Client: An arginine stands out on one strand of this site, in the DUF3558 domain-containing protein from Actinokineospora spheciospongiae. I have a nanobody designed against it.

Target: MASLDPCEMLTDAQKRTLGVTGEPKPNETTSSKYCQWQVDDNPAVPDGYALGVLVFPESGIDQVNAVGEKTPVTVGSRRAIQSVRAGGSVCAISIEVTATSRVDVQASGDDAPELCTAALDAAKVVEPELP

Starting nanobody: QVQLQESGGGLVQAGGSLRLSCAASGRGFSIIDMGWFRQAPGKEREFVAAIDFLFDRTNYADSVKGRFTISRDNAKNTVYLQMNSLKPEDTAVYYCAALAYDPRGTDIAYWGQGTQVTVSS

Consultant: That is target Arg85, numbering each chain sequentially. It forms salt bridges with binder Asp33 and Asp52. All structures and binding outcomes here are predictions, with no affinity measurements behind them. We compare each variant with the parent sequence, the best design so far.

Client: What happens with binder Phe55 to Asn, in CDR2?

Consultant: Predicted affinity is far lower, and no reliable pose emerges. The ring lies against target Tyr34, Gln36, Ala50, Gly52, Gln106 and Ser108. A small polar amide probably cannot cover that broad patch of strands.

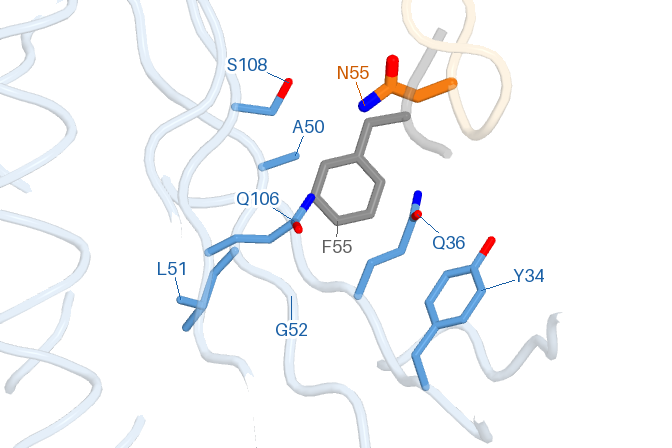
Phe55 to Asn laid onto the parent's pose near target Tyr34, Gln36 and Gln106, with the old side chain gray, the new orange and target residues blue. Here and below, any dashes link polar atoms that lie close in one sampled model; the text goes by what most predictions agree on, which may be fewer bonds.

Client: And Asp107 to Tyr, in CDR3?

Consultant: It comes out behind in the prediction. Aspartate rests against target Asn65, whereas tyrosine reaches target Val67 and hydrogen-bonds to target Asp104. The ring may fit poorly beside Asn65 despite those new contacts.

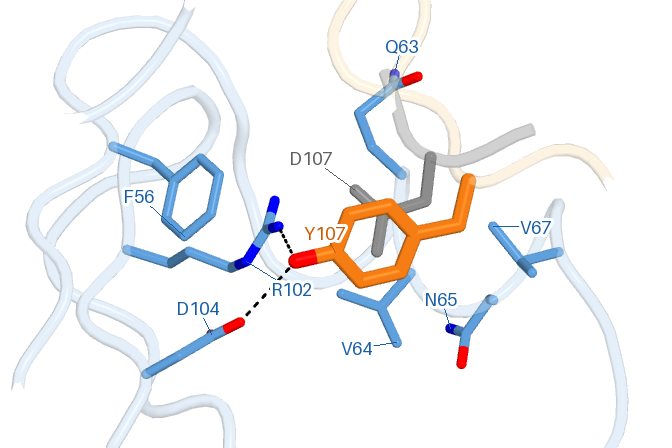
Asp107 to Tyr, with target Asn65, Val67 and Asp104.

Client: What about Tyr101 to Arg, also in CDR3?

Consultant: Predicted binding is improved, and this becomes the parent sequence. Arginine keeps tyrosine's contact with target Phe56, loses target Thr29, and sits near the like charges of target Arg85 and Arg102. Binder Ser30 loses its contacts, while binder Leu99 and Thr106 gain packing. The contacts don't clearly explain the gain.

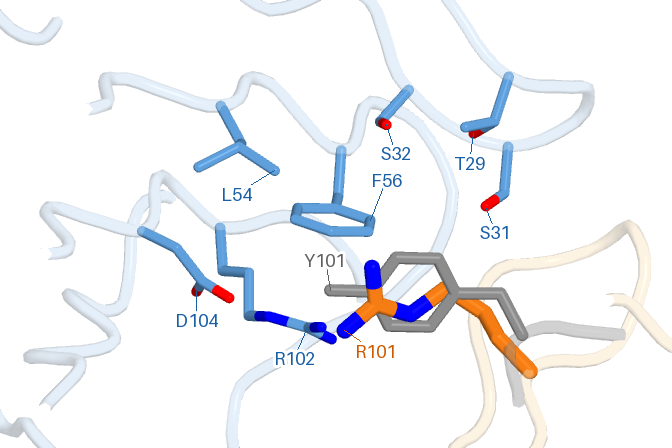
Tyr101 to Arg, with target Thr29, Phe56 and Arg102.

Client: Gly105 to Arg, in the same loop?

Consultant: It is strongly disfavored by the calculation. Glycine's backbone hydrogen-bonds to target Ser59. Arginine only grazes target Gln63, and binder Thr106 loses its hydrogen bond to that residue. The loop may need glycine's compactness or backbone freedom.

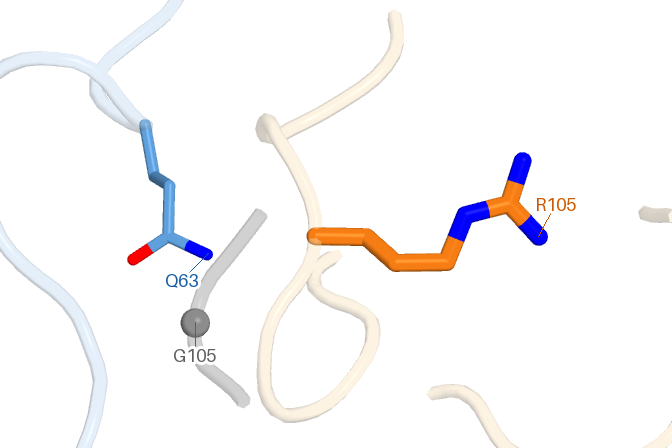
Gly105 to Arg near target Gln63, with the old binder laid onto the new pose.

Client: How does Asp107 to Gln fare?

Consultant: It comes out ahead in the prediction and is carried forward. In this parent, aspartate has a salt bridge with target Arg102. Glutamine gives that up but keeps a backbone bond to target Gln63, packs against target Val64 and adds hydrogen bonds to target Asn65. A flexible amide seems well suited to this loop's exposed backbone.

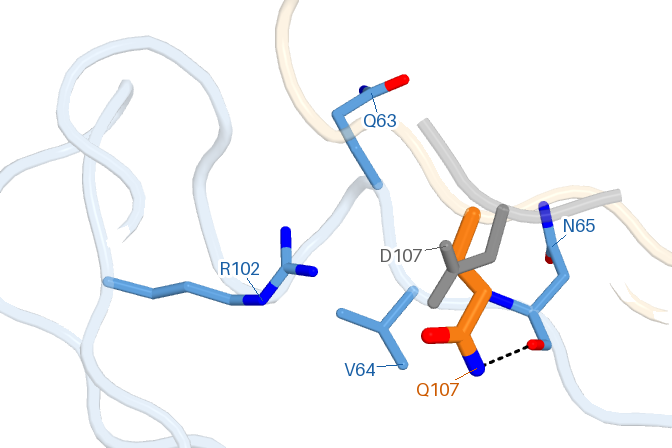
Asp107 to Gln, with target Gln63, Val64, Asn65 and Arg102.

Client: Suppose we combine Ser30 to Glu in CDR1 with Leu99 to Asp in CDR3?

Consultant: Predicted affinity is higher, so both enter the parent sequence. Glutamate reaches target Thr29, where serine has no lasting contact. Aspartate retains leucine's packing against target Ala66, Val67 and Arg85, and adds a hydrogen bond to Val67's backbone. Either mutation could be responsible.

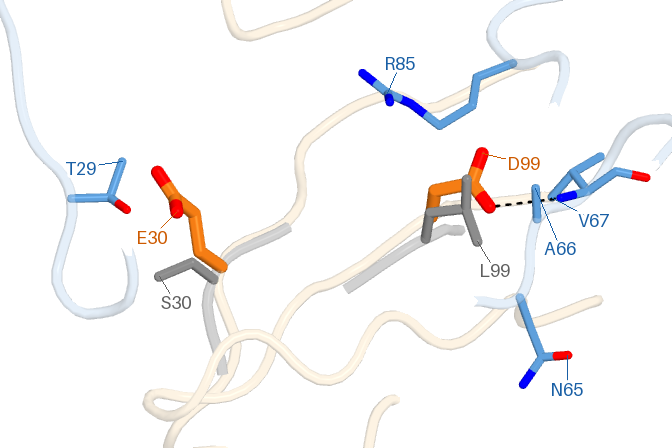
Leu99 to Asp and Ser30 to Glu, with target Thr29, Val67 and Arg85.

Client: What of Asn59 to Ile in CDR2, with Ala97 to Phe and Asp99 to Leu in CDR3?

Consultant: Predicted binding is greatly reduced. Isoleucine loses asparagine's hydrogen bond to the backbone of target Gly87, and leucine loses aspartate's to target Val67. Phenylalanine adds bulk but, like alanine, simply touches Val67. Hydrophobic side chains cannot replace those bonds, which may explain the drop, though the effects are inseparable.

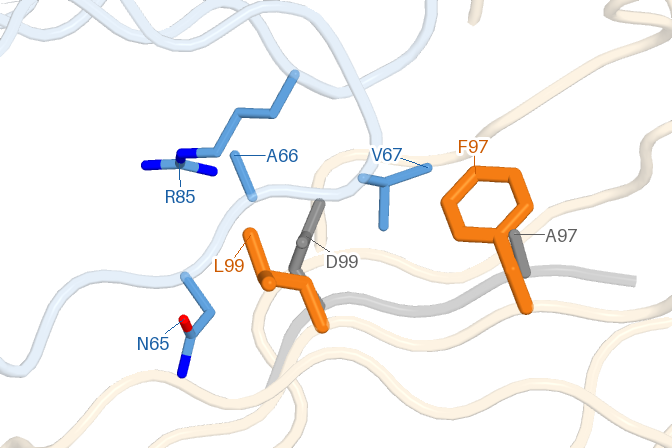
Asp99 to Leu and Ala97 to Phe, with target Ala66, Val67 and Arg85.

Client: And Asp33 to Ser, in CDR1?

Consultant: The calculation disfavors it. Aspartate packs against target Arg85 and Ala86 and pairs with the arginine's charge, while serine only brushes Ala86. Losing the salt bridge plausibly costs something in this parent.

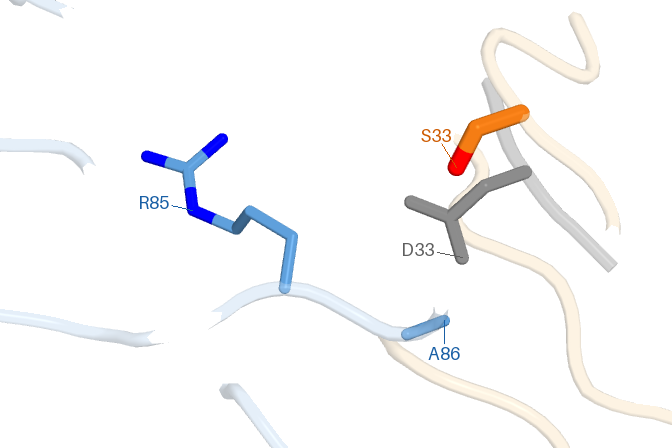
Asp33 to Ser, with target Arg85 and Ala86.

Client: What does Arg101 to Lys do?

Consultant: Predicted affinity is lower. Both touch target Phe56 and sit near target Arg102, but only arginine makes the salt bridge to target Asp104 present in this parent. Lysine seems to keep some repulsion without that compensation.

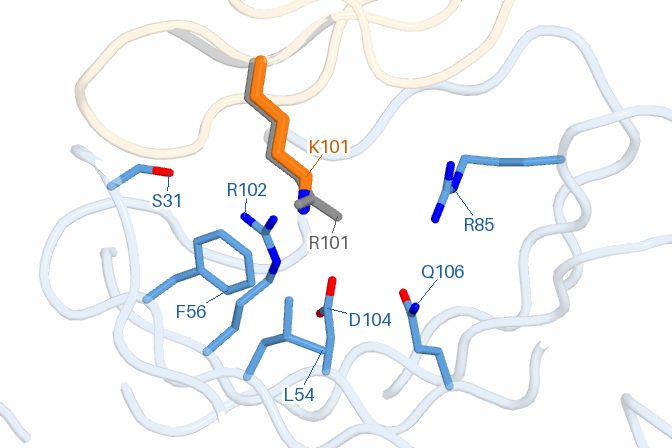
Arg101 to Lys, with target Phe56, Arg102 and Asp104.

Client: Arg57 to Gln, in CDR2?

Consultant: Predicted binding is essentially unchanged, so arginine stays. Glutamine preserves the packing against target Ser108 and Gly109 but drops the salt bridge with target Asp110, suggesting that this charge pair contributes little.

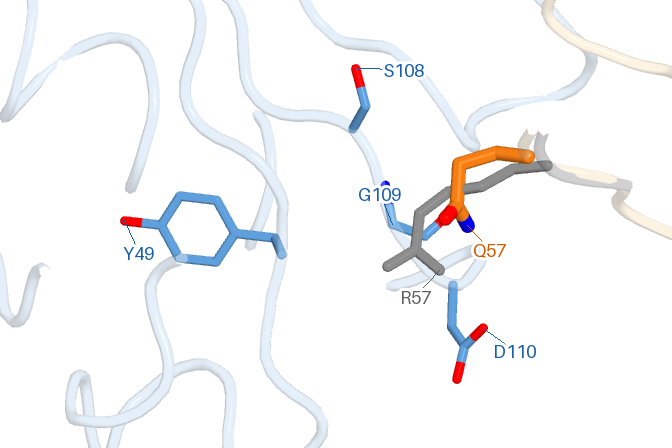
Arg57 to Gln, with target Ser108, Gly109 and Asp110.

Client: How about Gly105 to Ala, Thr106 to Glu and Ala109 to Val, all in CDR3?

Consultant: The variant comes out far behind in the prediction, without a dependable pose. In the parent, glycine's backbone bonds to target Ser59 and Arg102, threonine contacts target Ser59 and Gln63, and alanine lies against target Ala66 and Val67. Three larger side chains may crowd this loop, but none can be singled out.

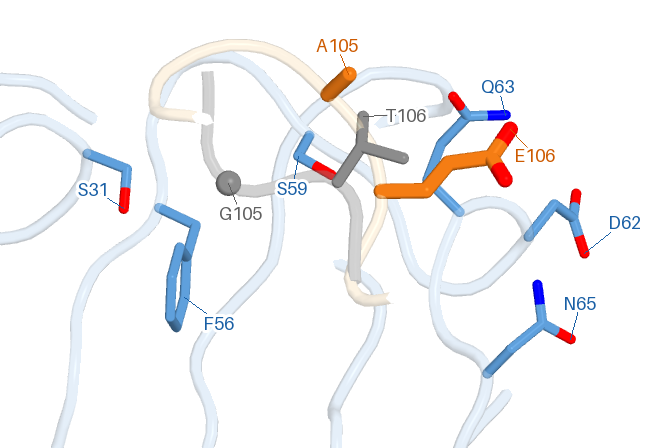
Gly105 to Ala and Thr106 to Glu laid onto the parent's pose, with target Ser59 and Gln63.

Client: And Asp33 to Ser and Arg101 to Tyr, together with Ile108 to Ser in CDR3?

Consultant: The calculation favors this variant, making it the parent sequence. Tyrosine gives up the salt bridge to target Asp104 but spans target Thr29 and Phe56 without charge repulsion. Binder Glu30 gains hydrogen bonds to target Thr30. Ser33 forfeits the bridge to target Arg85, and position 108 hardly meets target Asn65 either way. Since Ser33 alone is unfavorable in the same parent, its companions apparently offset or alter its effect.

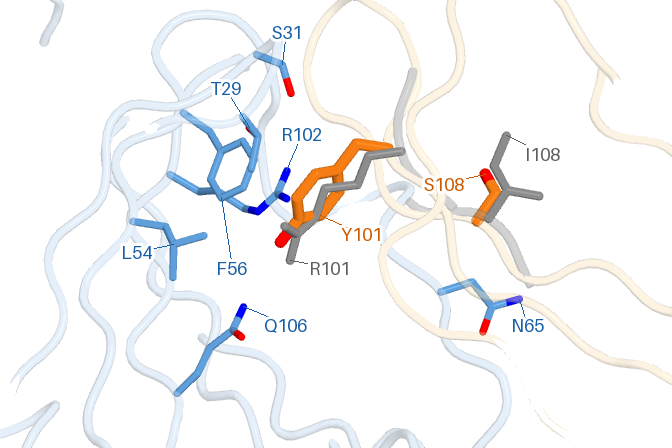
Arg101 to Tyr and Ile108 to Ser, with target Thr29, Phe56 and Asn65.

Client: What does Tyr101 to Arg do in this background?

Consultant: Predicted binding is reduced. Arginine recovers the bridge to target Asp104, but sits near target Arg85 and Arg102 and loses target Thr29. Binder Glu30's bonds to target Thr30 also vanish. This reverses the earlier result, so the preference depends on the surrounding sequence, perhaps on having Glu30 nearby.

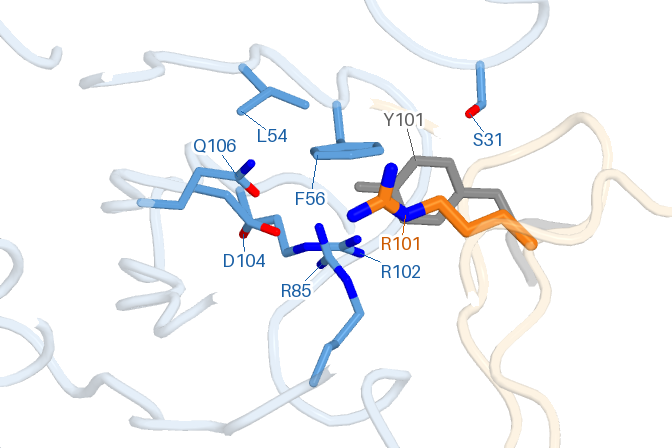
Tyr101 to Arg, with target Phe56, Arg85, Arg102 and Asp104.

Client: What about Ser33 to Asp, Arg57 to Asn and Gly105 to Asn?

Consultant: Predicted affinity is much lower, and the pose moves. Asp33 restores the bridge to target Arg85. Asn57 trades bonds with target Ser108 and Asp110 for one to target Gly109's backbone, and Asn105 loses glycine's bond to target Arg102. Replacing glycine is a likely culprit given the other variants at 105, though it isn't isolated here.

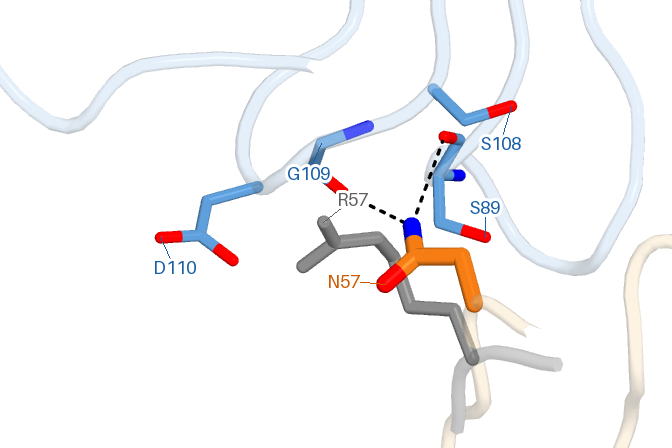
Arg57 to Asn, with target Ser108, Gly109 and Asp110.

Client: And Ala97 to Pro with Tyr101 to Val?

Consultant: The pair is heavily disfavored by the calculation. Proline still touches target Val67 but could strain the base of CDR3. Valine meets target Ser31 instead of Thr29 and Phe56, probably being too short to span them. Either could account for the loss.

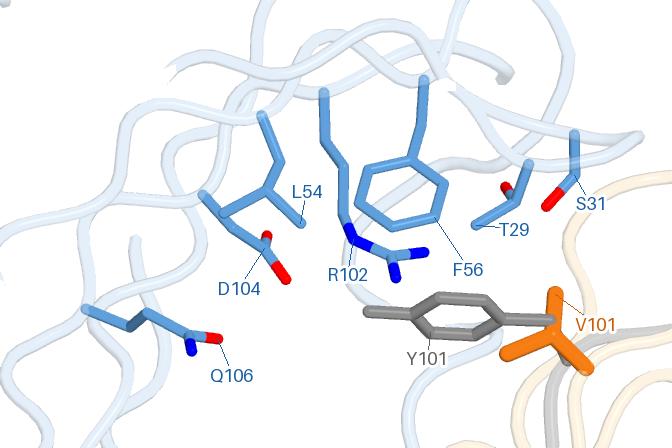
Tyr101 to Val, with target Thr29, Ser31 and Phe56.

Client: Which design is best overall?

Consultant: The one carrying Ser30 to Glu, Asp33 to Ser, Leu99 to Asp, Asp107 to Gln and Ile108 to Ser, with Tyr101 restored. It comes out far ahead of the start in the prediction, with a confidently modelled interface.

Final nanobody: QVQLQESGGGLVQAGGSLRLSCAASGRGFEIISMGWFRQAPGKEREFVAAIDFLFDRTNYADSVKGRFTISRDNAKNTVYLQMNSLKPEDTAVYYCAADAYDPRGTQSAYWGQGTQVTVSS

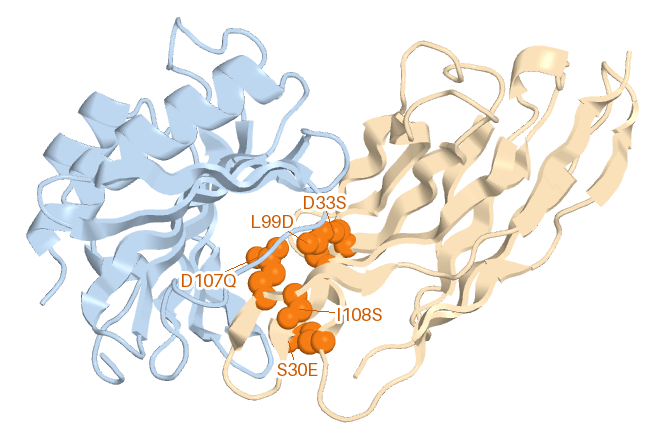
The final complex, with the target pale blue, the binder pale orange and side chains that differ from the start as orange spheres.

Client: So what does this target want from a binder?

Consultant: The predictions favor a large hydrophobic ring at binder position 55, over target Gln36, Ala50 and Gln106, and glycine at 105, where the backbone approaches target Arg102. Position 101 needs enough reach for target Phe56: tyrosine is preferred in the final background, arginine in the starting one.

They also favor polar partners for exposed target backbone, most clearly binder Gln107 at target Asn65. Binder Glu30 at target Thr30, Asp99 at target Val67 and Asn59 at target Gly87 fit that pattern, though none is tested alone. Binder Asp52 keeps a salt bridge to target Arg85 in the final design, while the charge at binder 57 appears optional.

Avoid a small polar residue at 55, lysine at 101, tyrosine at 107 and added bulk at 105. Be wary of replacing alanine at 97, or of trading hydrogen bonds for hydrophobic packing at 59 and 99.